Design review of an antibody Fv against a DUF2188 domain-containing protein

The target is a DUF2188 domain-containing protein, or one domain of it, with this sequence: MKEFSVVPNKDSSAWMVKVEDVSPVHSYNNKMEAIEKAKELAKEDQPSKISLYDGNHELEEVITV

The starting Fv, numbered sequentially along each chain, is: VH: DVQLQESGPGLVKPSQSLSLTCSVTGYSITSFYYWSWIRQFPGNKLEWMGYISYSGSTYFNPSLKSRFSITRDTSKNQFFLKLNSVTTEDTATYYCTRSTKDFKFFSFWGQGTSVTVSS VL: DIQLTQTTSSLSASLGDRVTISCRASQDIDDDLNWYQQKPDGTVKLLIYYADRLRSGVPSRFTASGSGRDYSLAISNLEQEDIATYFCQQSESYPLTFGGGTKLEIK

Computed backbone of the complex, before any changes:
Amino acid sequence: MKEFSVVPNKDSSAWMVKVEDVSPVHSYNNKMEAIEKAKELAKEDQPSKISLYDGNHELEEVITV
Amino acid sequence: DVQLQESGPGLVKPSQSLSLTCSVTGYSITSFYYWSWIRQFPGNKLEWMGYISYSGSTYFNPSLKSRFSITRDTSKNQFFLKLNSVTTEDTATYYCTRSTKDFKFFSFWGQGTSVTVSS
Amino acid sequence: DIQLTQTTSSLSASLGDRVTISCRASQDIDDDLNWYQQKPDGTVKLLIYYADRLRSGVPSRFTASGSGRDYSLAISNLEQEDIATYFCQQSESYPLTFGGGTKLEIK
Repeated sequence: MKEFSVVPNKDSSAWMVKVEDVSPVHSYNNKMEAIEKAKELAKEDQPSKISLYDGNHELEEVITV
Repeated sequence: DVQLQESGPGLVKPSQSLSLTCSVTGYSITSFYYWSWIRQFPGNKLEWMGYISYSGSTYFNPSLKSRFSITRDTSKNQFFLKLNSVTTEDTATYYCTRSTKDFKFFSFWGQGTSVTVSS
Repeated sequence: DIQLTQTTSSLSASLGDRVTISCRASQDIDDDLNWYQQKPDGTVKLLIYYADRLRSGVPSRFTASGSGRDYSLAISNLEQEDIATYFCQQSESYPLTFGGGTKLEIK
């Protein structure tokens, strides 16, 4: 199962899309843009999971694709 | 609320295997998180031993990988540590805990269980 | 492996004091440094994550700072309940490693 993450930087000024533990990072100023990119990538690489973090670096949601 | 609780024998003889259980309540170990074992030696040194993830994947501290395994029973919401061929150097307090893949800090810890390896 | 050094193993202070505990990494760990409190009964709690982020529910008299290789935890207005051993832990790379601990006593 492929793992994707939407992860804030330290002060939540940017949101990154990560693929597995070591992968290309896509960075966005807007969380929703990062989520949409993660969903796009996950659909092309099923089965997969997307882990969404909040601004306090806590897990908010896990989406199964 | 999430709680983790270690259990197992407090005394093990040299050359035997040490088996410990972490019982988890308030969260399913298959939903998310990486479920770890950490031990504390006499003198306070802490050593991260390895994890089993929500998907069942494992990763072990390279210094220890040939001596132990981490497994789970998802129907009981438990994960386990088995350490083979123990010596007195394995005497420690053993903790179970969890982290996420992306932020590897340990937010919930069990109470710890003391294990002595002695004749 | 990344080594974390807490040069002060034991520290004695008075109620109401401010103390600082240091942690130095063997290489740059890019703020991937966490702080834990271990009470005398062995219970462990996360205090600080990501170098300086206070965990919810932790008193604001706990603060932390640092970057690169050098990190510190400060405790102000010391209270009796602060008697504990404090550990740093790096989360930059596997294997995850801990500092040797700093035991705080109130005299």

All structures here are computed, and so is every judgment that a swap strengthens, weakens or preserves binding; none is measured.

The first mutant changes heavy Ser31 to Val and is predicted to bind about as well as the starting design. Serine only grazes target Lys49, whereas valine hydrogen-bonds to it through its backbone. Meanwhile heavy Asp102 loses its hydrogen bond to target Ser5, so gains and losses may cancel. The starting design remains the parent, the best so far and the base for further swaps.

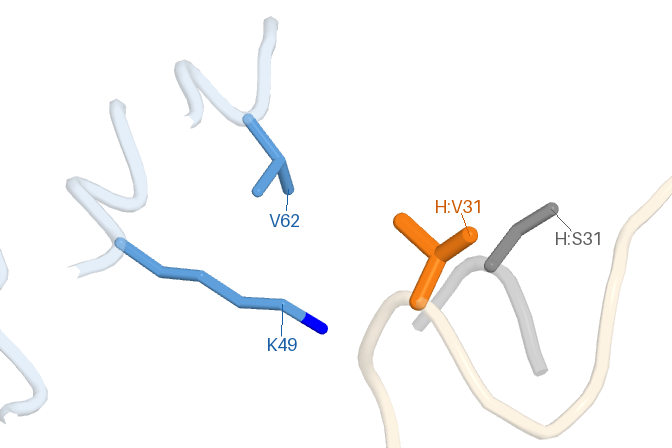
Heavy Ser31 to Val near target Lys49 and Val62, with the old side chain gray, the new one orange and target residues blue. These views use one predicted model apiece and draw its polar contacts as dashes; the discussion ignores those that don't recur across predictions.

Changing heavy Thr100 to Asn is predicted to destabilize the complex. Threonine, in CDR-H3, rests against target Tyr53. Asparagine is more polar and lacks the methyl group, which may suit an aromatic neighbor poorly, but the mutant cannot be placed reliably on the target, so this is conjecture. Thr100 stays.

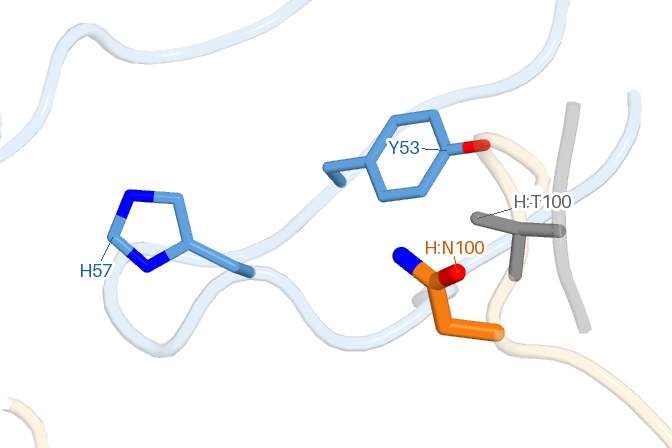
Heavy Thr100 to Asn, overlaid on the parent's pose, with target Tyr53 and His57.

With light Tyr49 changed to His, the Fv is predicted to bind much more tightly. Tyrosine at this framework position hydrogen-bonds to the backbone of target Asn56 and lies against Asn56 and His57. Histidine keeps the backbone bond and adds one to His57, while light Arg55 gains a salt bridge to target Glu58. A smaller ring with polar nitrogens seems to fit this target loop better. This mutant becomes the parent.

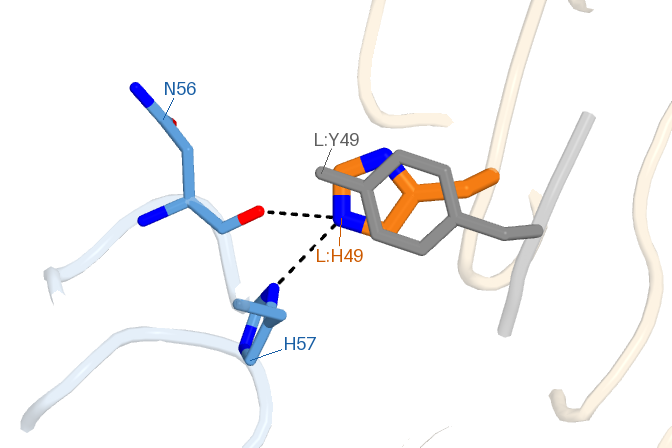
Light Tyr49 to His beside target Asn56 and His57.

For light Asp31 to Gly, the predicted effect is negative. The CDR-L1 aspartate forms a salt bridge with target Lys10, and glycine makes no lasting contact. Losing the charge pair is the likely cost, although a more flexible loop could contribute. The parent keeps Asp31.

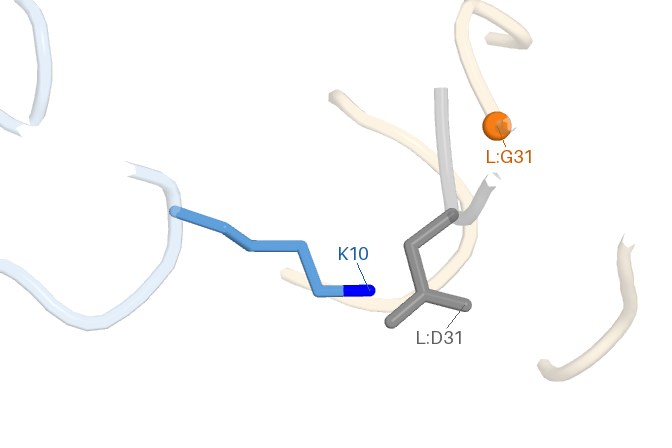
Light Asp31 to Gly beside target Lys10.

Heavy Phe103 to Trp is predicted to destabilize the complex severely. Phenylalanine, in CDR-H3, nestles among target Val7, Pro8, Tyr53 and His57. Tryptophan loses Pro8, and light Tyr50 loses its backbone hydrogen bond to target Lys10. The larger ring probably fits the site poorly and disturbs its neighbors. The swap is dropped.

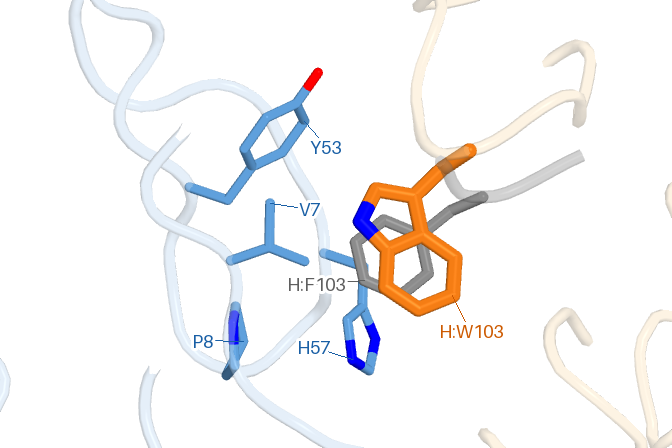
Heavy Phe103 to Trp among target Val7, Pro8, Tyr53 and His57.

The mutant carrying light His49 to Phe is predicted to bind far more weakly. Its position on the target is uncertain, so its contacts cannot be read. A phenyl ring, however, cannot make histidine's hydrogen bonds to target His57 and the Asn56 backbone, which suggests that aromatic character alone is insufficient. His49 is retained.

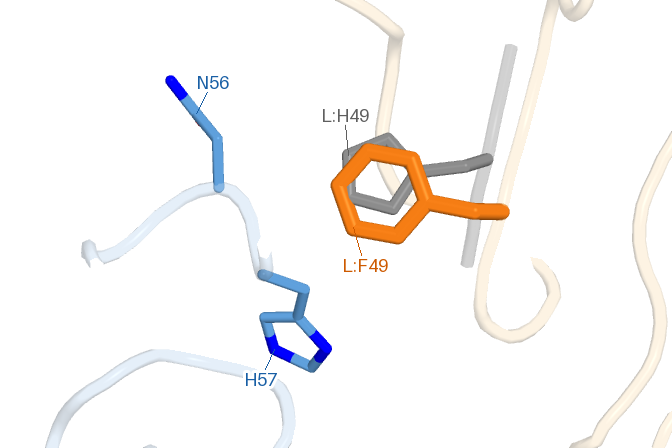
Light His49 to Phe with target Asn56 and His57.

Replacing heavy Asp102 with Phe is predicted to stabilize the complex. Aspartate has a salt bridge to target Lys18 and a hydrogen bond to Tyr53. Phenylalanine gives these up and lies across target Ser5, Val7, Lys18 and Tyr53. Covering this strand surface with a nonpolar ring appears to be worth more than the charge pair. New hydrogen bonds from heavy Ser107 to target Glu58 and from light Arg55 to the target Asn56 backbone may also help. This is the new parent.

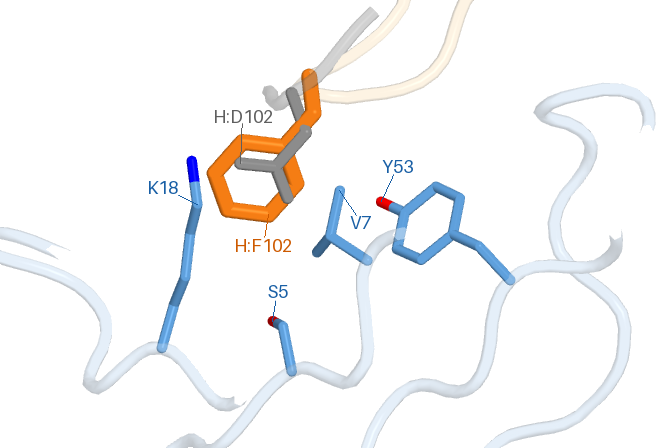
Heavy Asp102 to Phe with target Ser5, Val7, Lys18 and Tyr53.

Heavy Ser107 to Thr leaves predicted binding essentially unchanged. The CDR-H3 serine hydrogen-bonds to target Glu58, while threonine only brushes it, and heavy Phe32 loses touch with target Val62. Neither contact seems essential, and the parent stands.

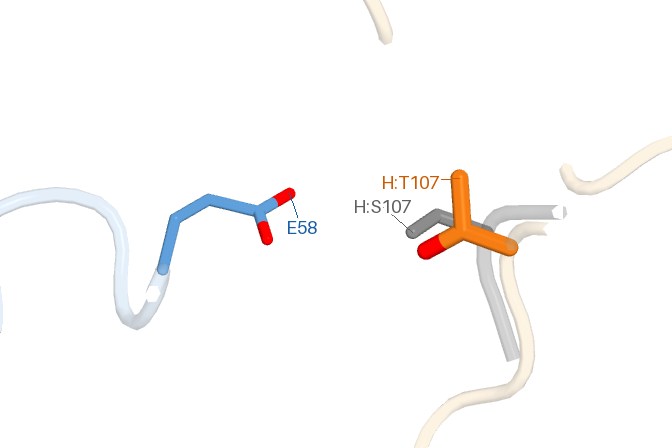
Heavy Ser107 to Thr beside target Glu58.

Returning light His49 to Tyr has a strongly negative predicted effect. Tyrosine still lies against target Asn56 and His57 but hydrogen-bonds to neither. Light Arg55 also loses its bond to the Asn56 backbone and its salt bridge to target Glu58. Histidine thus appears to support a wider polar network that the bulkier ring disrupts, and it stays.

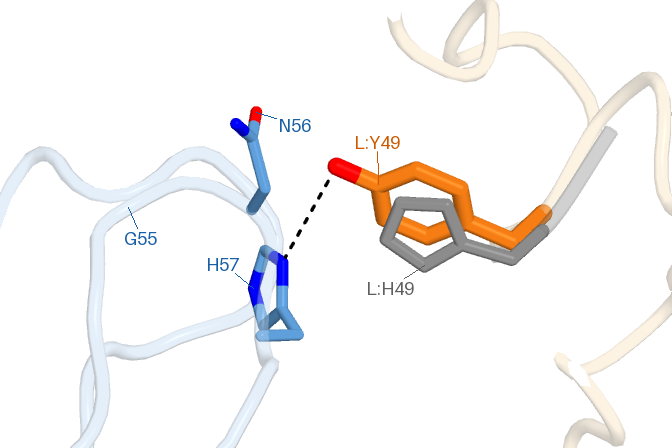
Light His49 to Tyr with target Gly55, Asn56 and His57.

When light Asp52 becomes Trp, predicted binding holds about level. The CDR-L2 salt bridge to target Lys10 gives way to ring contact with target Asp11, and light Arg53 picks up a hydrogen bond to target Ser12. These gains may offset the lost charge pair. The swap is not carried forward.

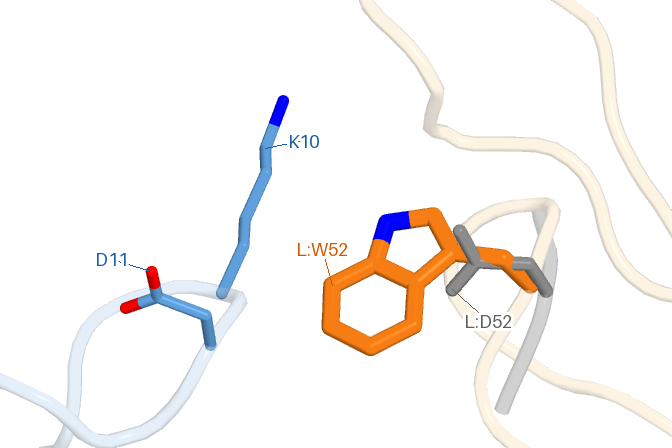
Light Asp52 to Trp near target Lys10 and Asp11.

The light Arg55 to Leu mutant is predicted to bind more weakly. Arginine reaches from CDR-L2 to the target Asn56 backbone and pairs with Glu58, neither of which a short nonpolar side chain can do. The hydrogen bonds from light His49 to target His57 and from heavy Ser107 to Glu58 also disappear. A new salt bridge between light Glu92 and target Lys10 apparently fails to compensate, so Arg55 remains.

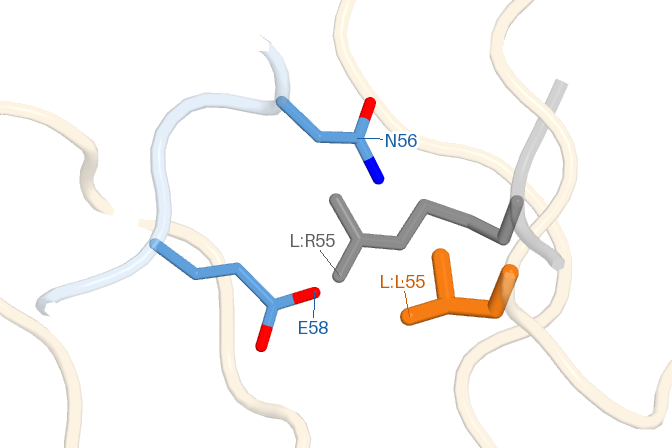
Light Arg55 to Leu with target Asn56 and Glu58.

The predicted effect of heavy Phe103 to Leu is negative. Leucine still meets target Tyr53 and His57 but no longer reaches Val7 or Pro8. Nearby, heavy Phe102 loses target Val7 and Tyr53, and heavy Phe105 loses His57. Together with the tryptophan result, this suggests a site matched to the size and flat shape of phenylalanine, which is kept.

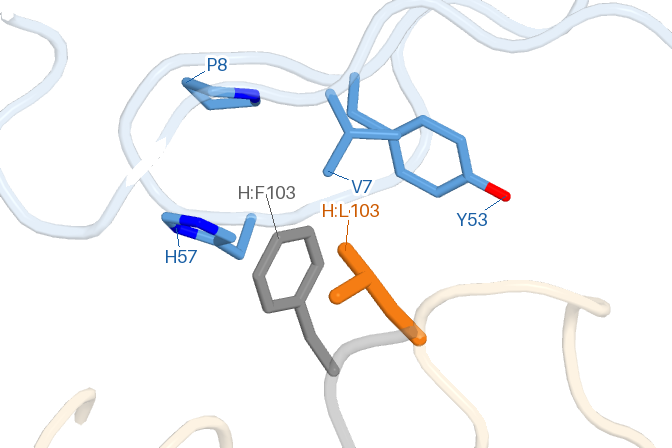
Heavy Phe103 to Leu among target Val7, Pro8, Tyr53 and His57.

Swapping heavy Phe32 to Gly gives a mutant predicted to bind more tightly. The CDR-H1 ring covers target Ser51, Tyr53, Leu59 and Val62, whereas glycine has only a glancing contact with Leu59. Heavy Tyr33 and Thr100, however, both gain contact with target Glu58, the tyrosine by a hydrogen bond. Removing the ring may let the loops settle more comfortably, though the contacts alone do not establish why. This mutant takes over as parent.

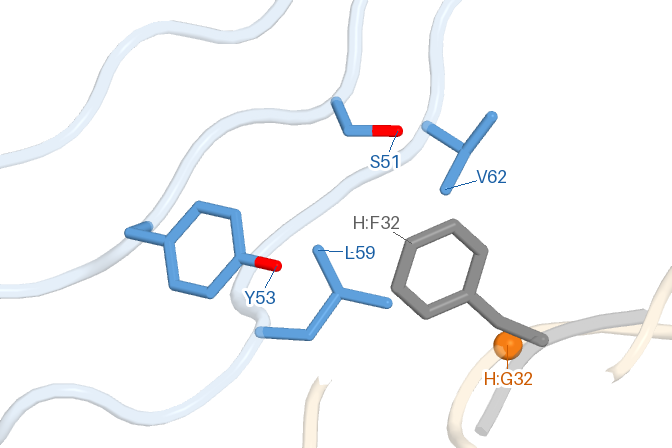
Heavy Phe32 to Gly with target Ser51, Tyr53, Leu59 and Val62.

Light Arg53 to Lys makes little difference to predicted binding. The CDR-L2 arginine hydrogen-bonds to target Asn56 and the backbones of Lys10 and Gly55, while lysine simply rests against Lys10. Those bonds may add little, perhaps because water can replace them. The parent is unchanged.

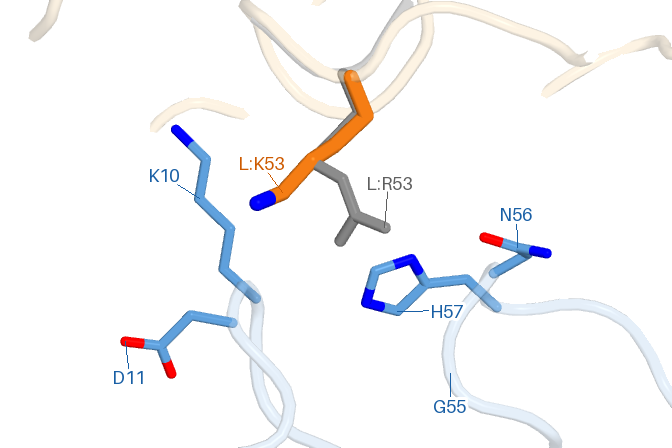
Light Arg53 to Lys with target Lys10, Asp11, Gly55, Asn56 and His57.

For heavy Tyr33 to Val, the predicted effect is neutral. Valine preserves contact with target Leu59 but loses the hydrogen bonds to its backbone and to Glu58. Light Tyr50 and Asp52 also lose their polar links to target Lys10. The contacts do not explain this tolerance, which casts doubt on Tyr33's bond to Glu58 as the source of the Gly32 gain. Tyr33 stays.

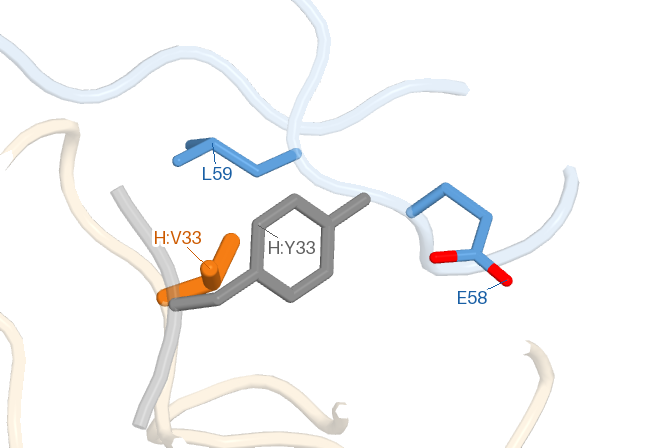
Heavy Tyr33 to Val beside target Glu58 and Leu59.

Heavy Ser31 to Asn is predicted to stabilize the complex. In this parent, serine just skims target Val62, and asparagine skims both Leu59 and Val62. Such light contact does not account for the gain; an effect on the shape of CDR-H1, next to Gly32, is one possibility. The mutant becomes the parent.

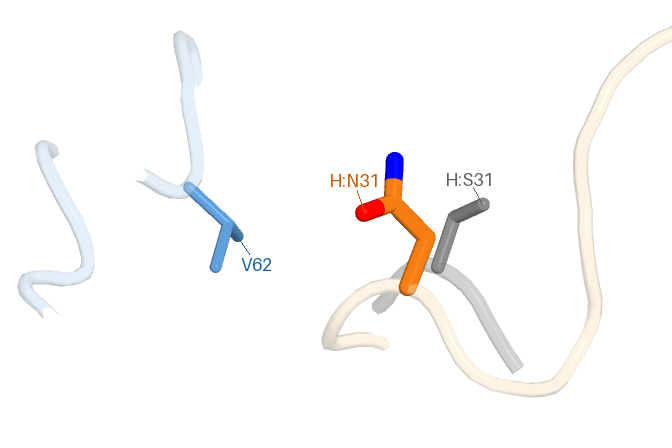
Heavy Ser31 to Asn near target Val62.

With heavy Ser107 changed to Lys, the complex is predicted to be about as stable as before. The hydrogen bond to target Glu58 becomes a salt bridge, but heavy Tyr33 and Thr100 lose their contacts with that glutamate. Lysine may simply displace other partners, and the swap is not adopted.

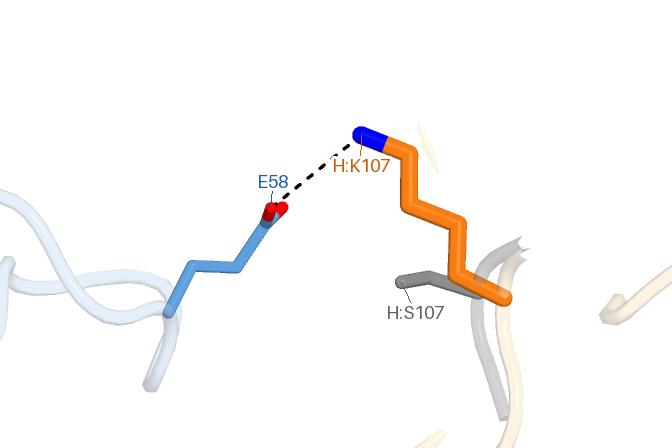
Heavy Ser107 to Lys beside target Glu58.

The best design combines heavy Ser31 to Asn, Phe32 to Gly and Asp102 to Phe with light Tyr49 to His. It is predicted to bind much more tightly than the starting Fv, and its interface is modelled with confidence. Its sequence is: VH: DVQLQESGPGLVKPSQSLSLTCSVTGYSITNGYYWSWIRQFPGNKLEWMGYISYSGSTYFNPSLKSRFSITRDTSKNQFFLKLNSVTTEDTATYYCTRSTKFFKFFSFWGQGTSVTVSS VL: DIQLTQTTSSLSASLGDRVTISCRASQDIDDDLNWYQQKPDGTVKLLIHYADRLRSGVPSRFTASGSGRDYSLAISNLEQEDIATYFCQQSESYPLTFGGGTKLEIK

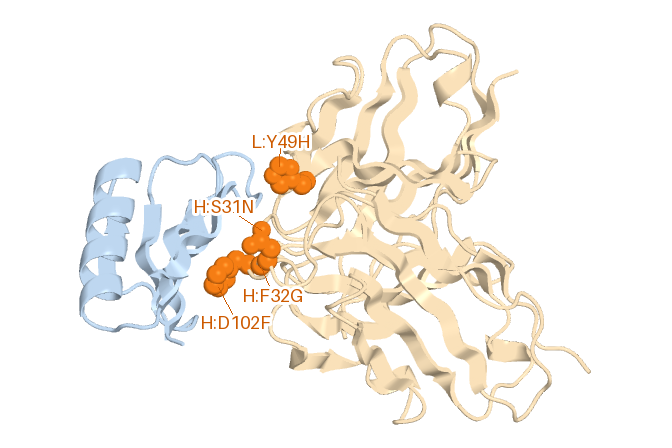
The final complex, with the target pale blue, the binder pale orange and the side chains that differ from the start as orange spheres.

Against this target, the predictions favor nonpolar rings over the surface around its Val7 and Tyr53. Phenylalanine outdoes aspartate at heavy 102, and outdoes both leucine and tryptophan at heavy 103. Beside them, heavy Thr100 is preferable to asparagine.

The target loop from Asn56 to Glu58 favors well-placed polar partners: histidine at light 49 and arginine at light 55. Avoid tyrosine or phenylalanine at the former and leucine at the latter. Target Lys10 favors an acidic partner at light 31, so keep that aspartate.

Near target Leu59 and Val62, the predictions prefer glycine to a bulky ring at heavy 32, with asparagine at heavy 31, although the reasons are uncertain. Heavy 33 and 107 and light 52 and 53 tolerate the swaps tried without improving, so a hydrogen bond or salt bridge at those positions should not be assumed to strengthen predicted binding.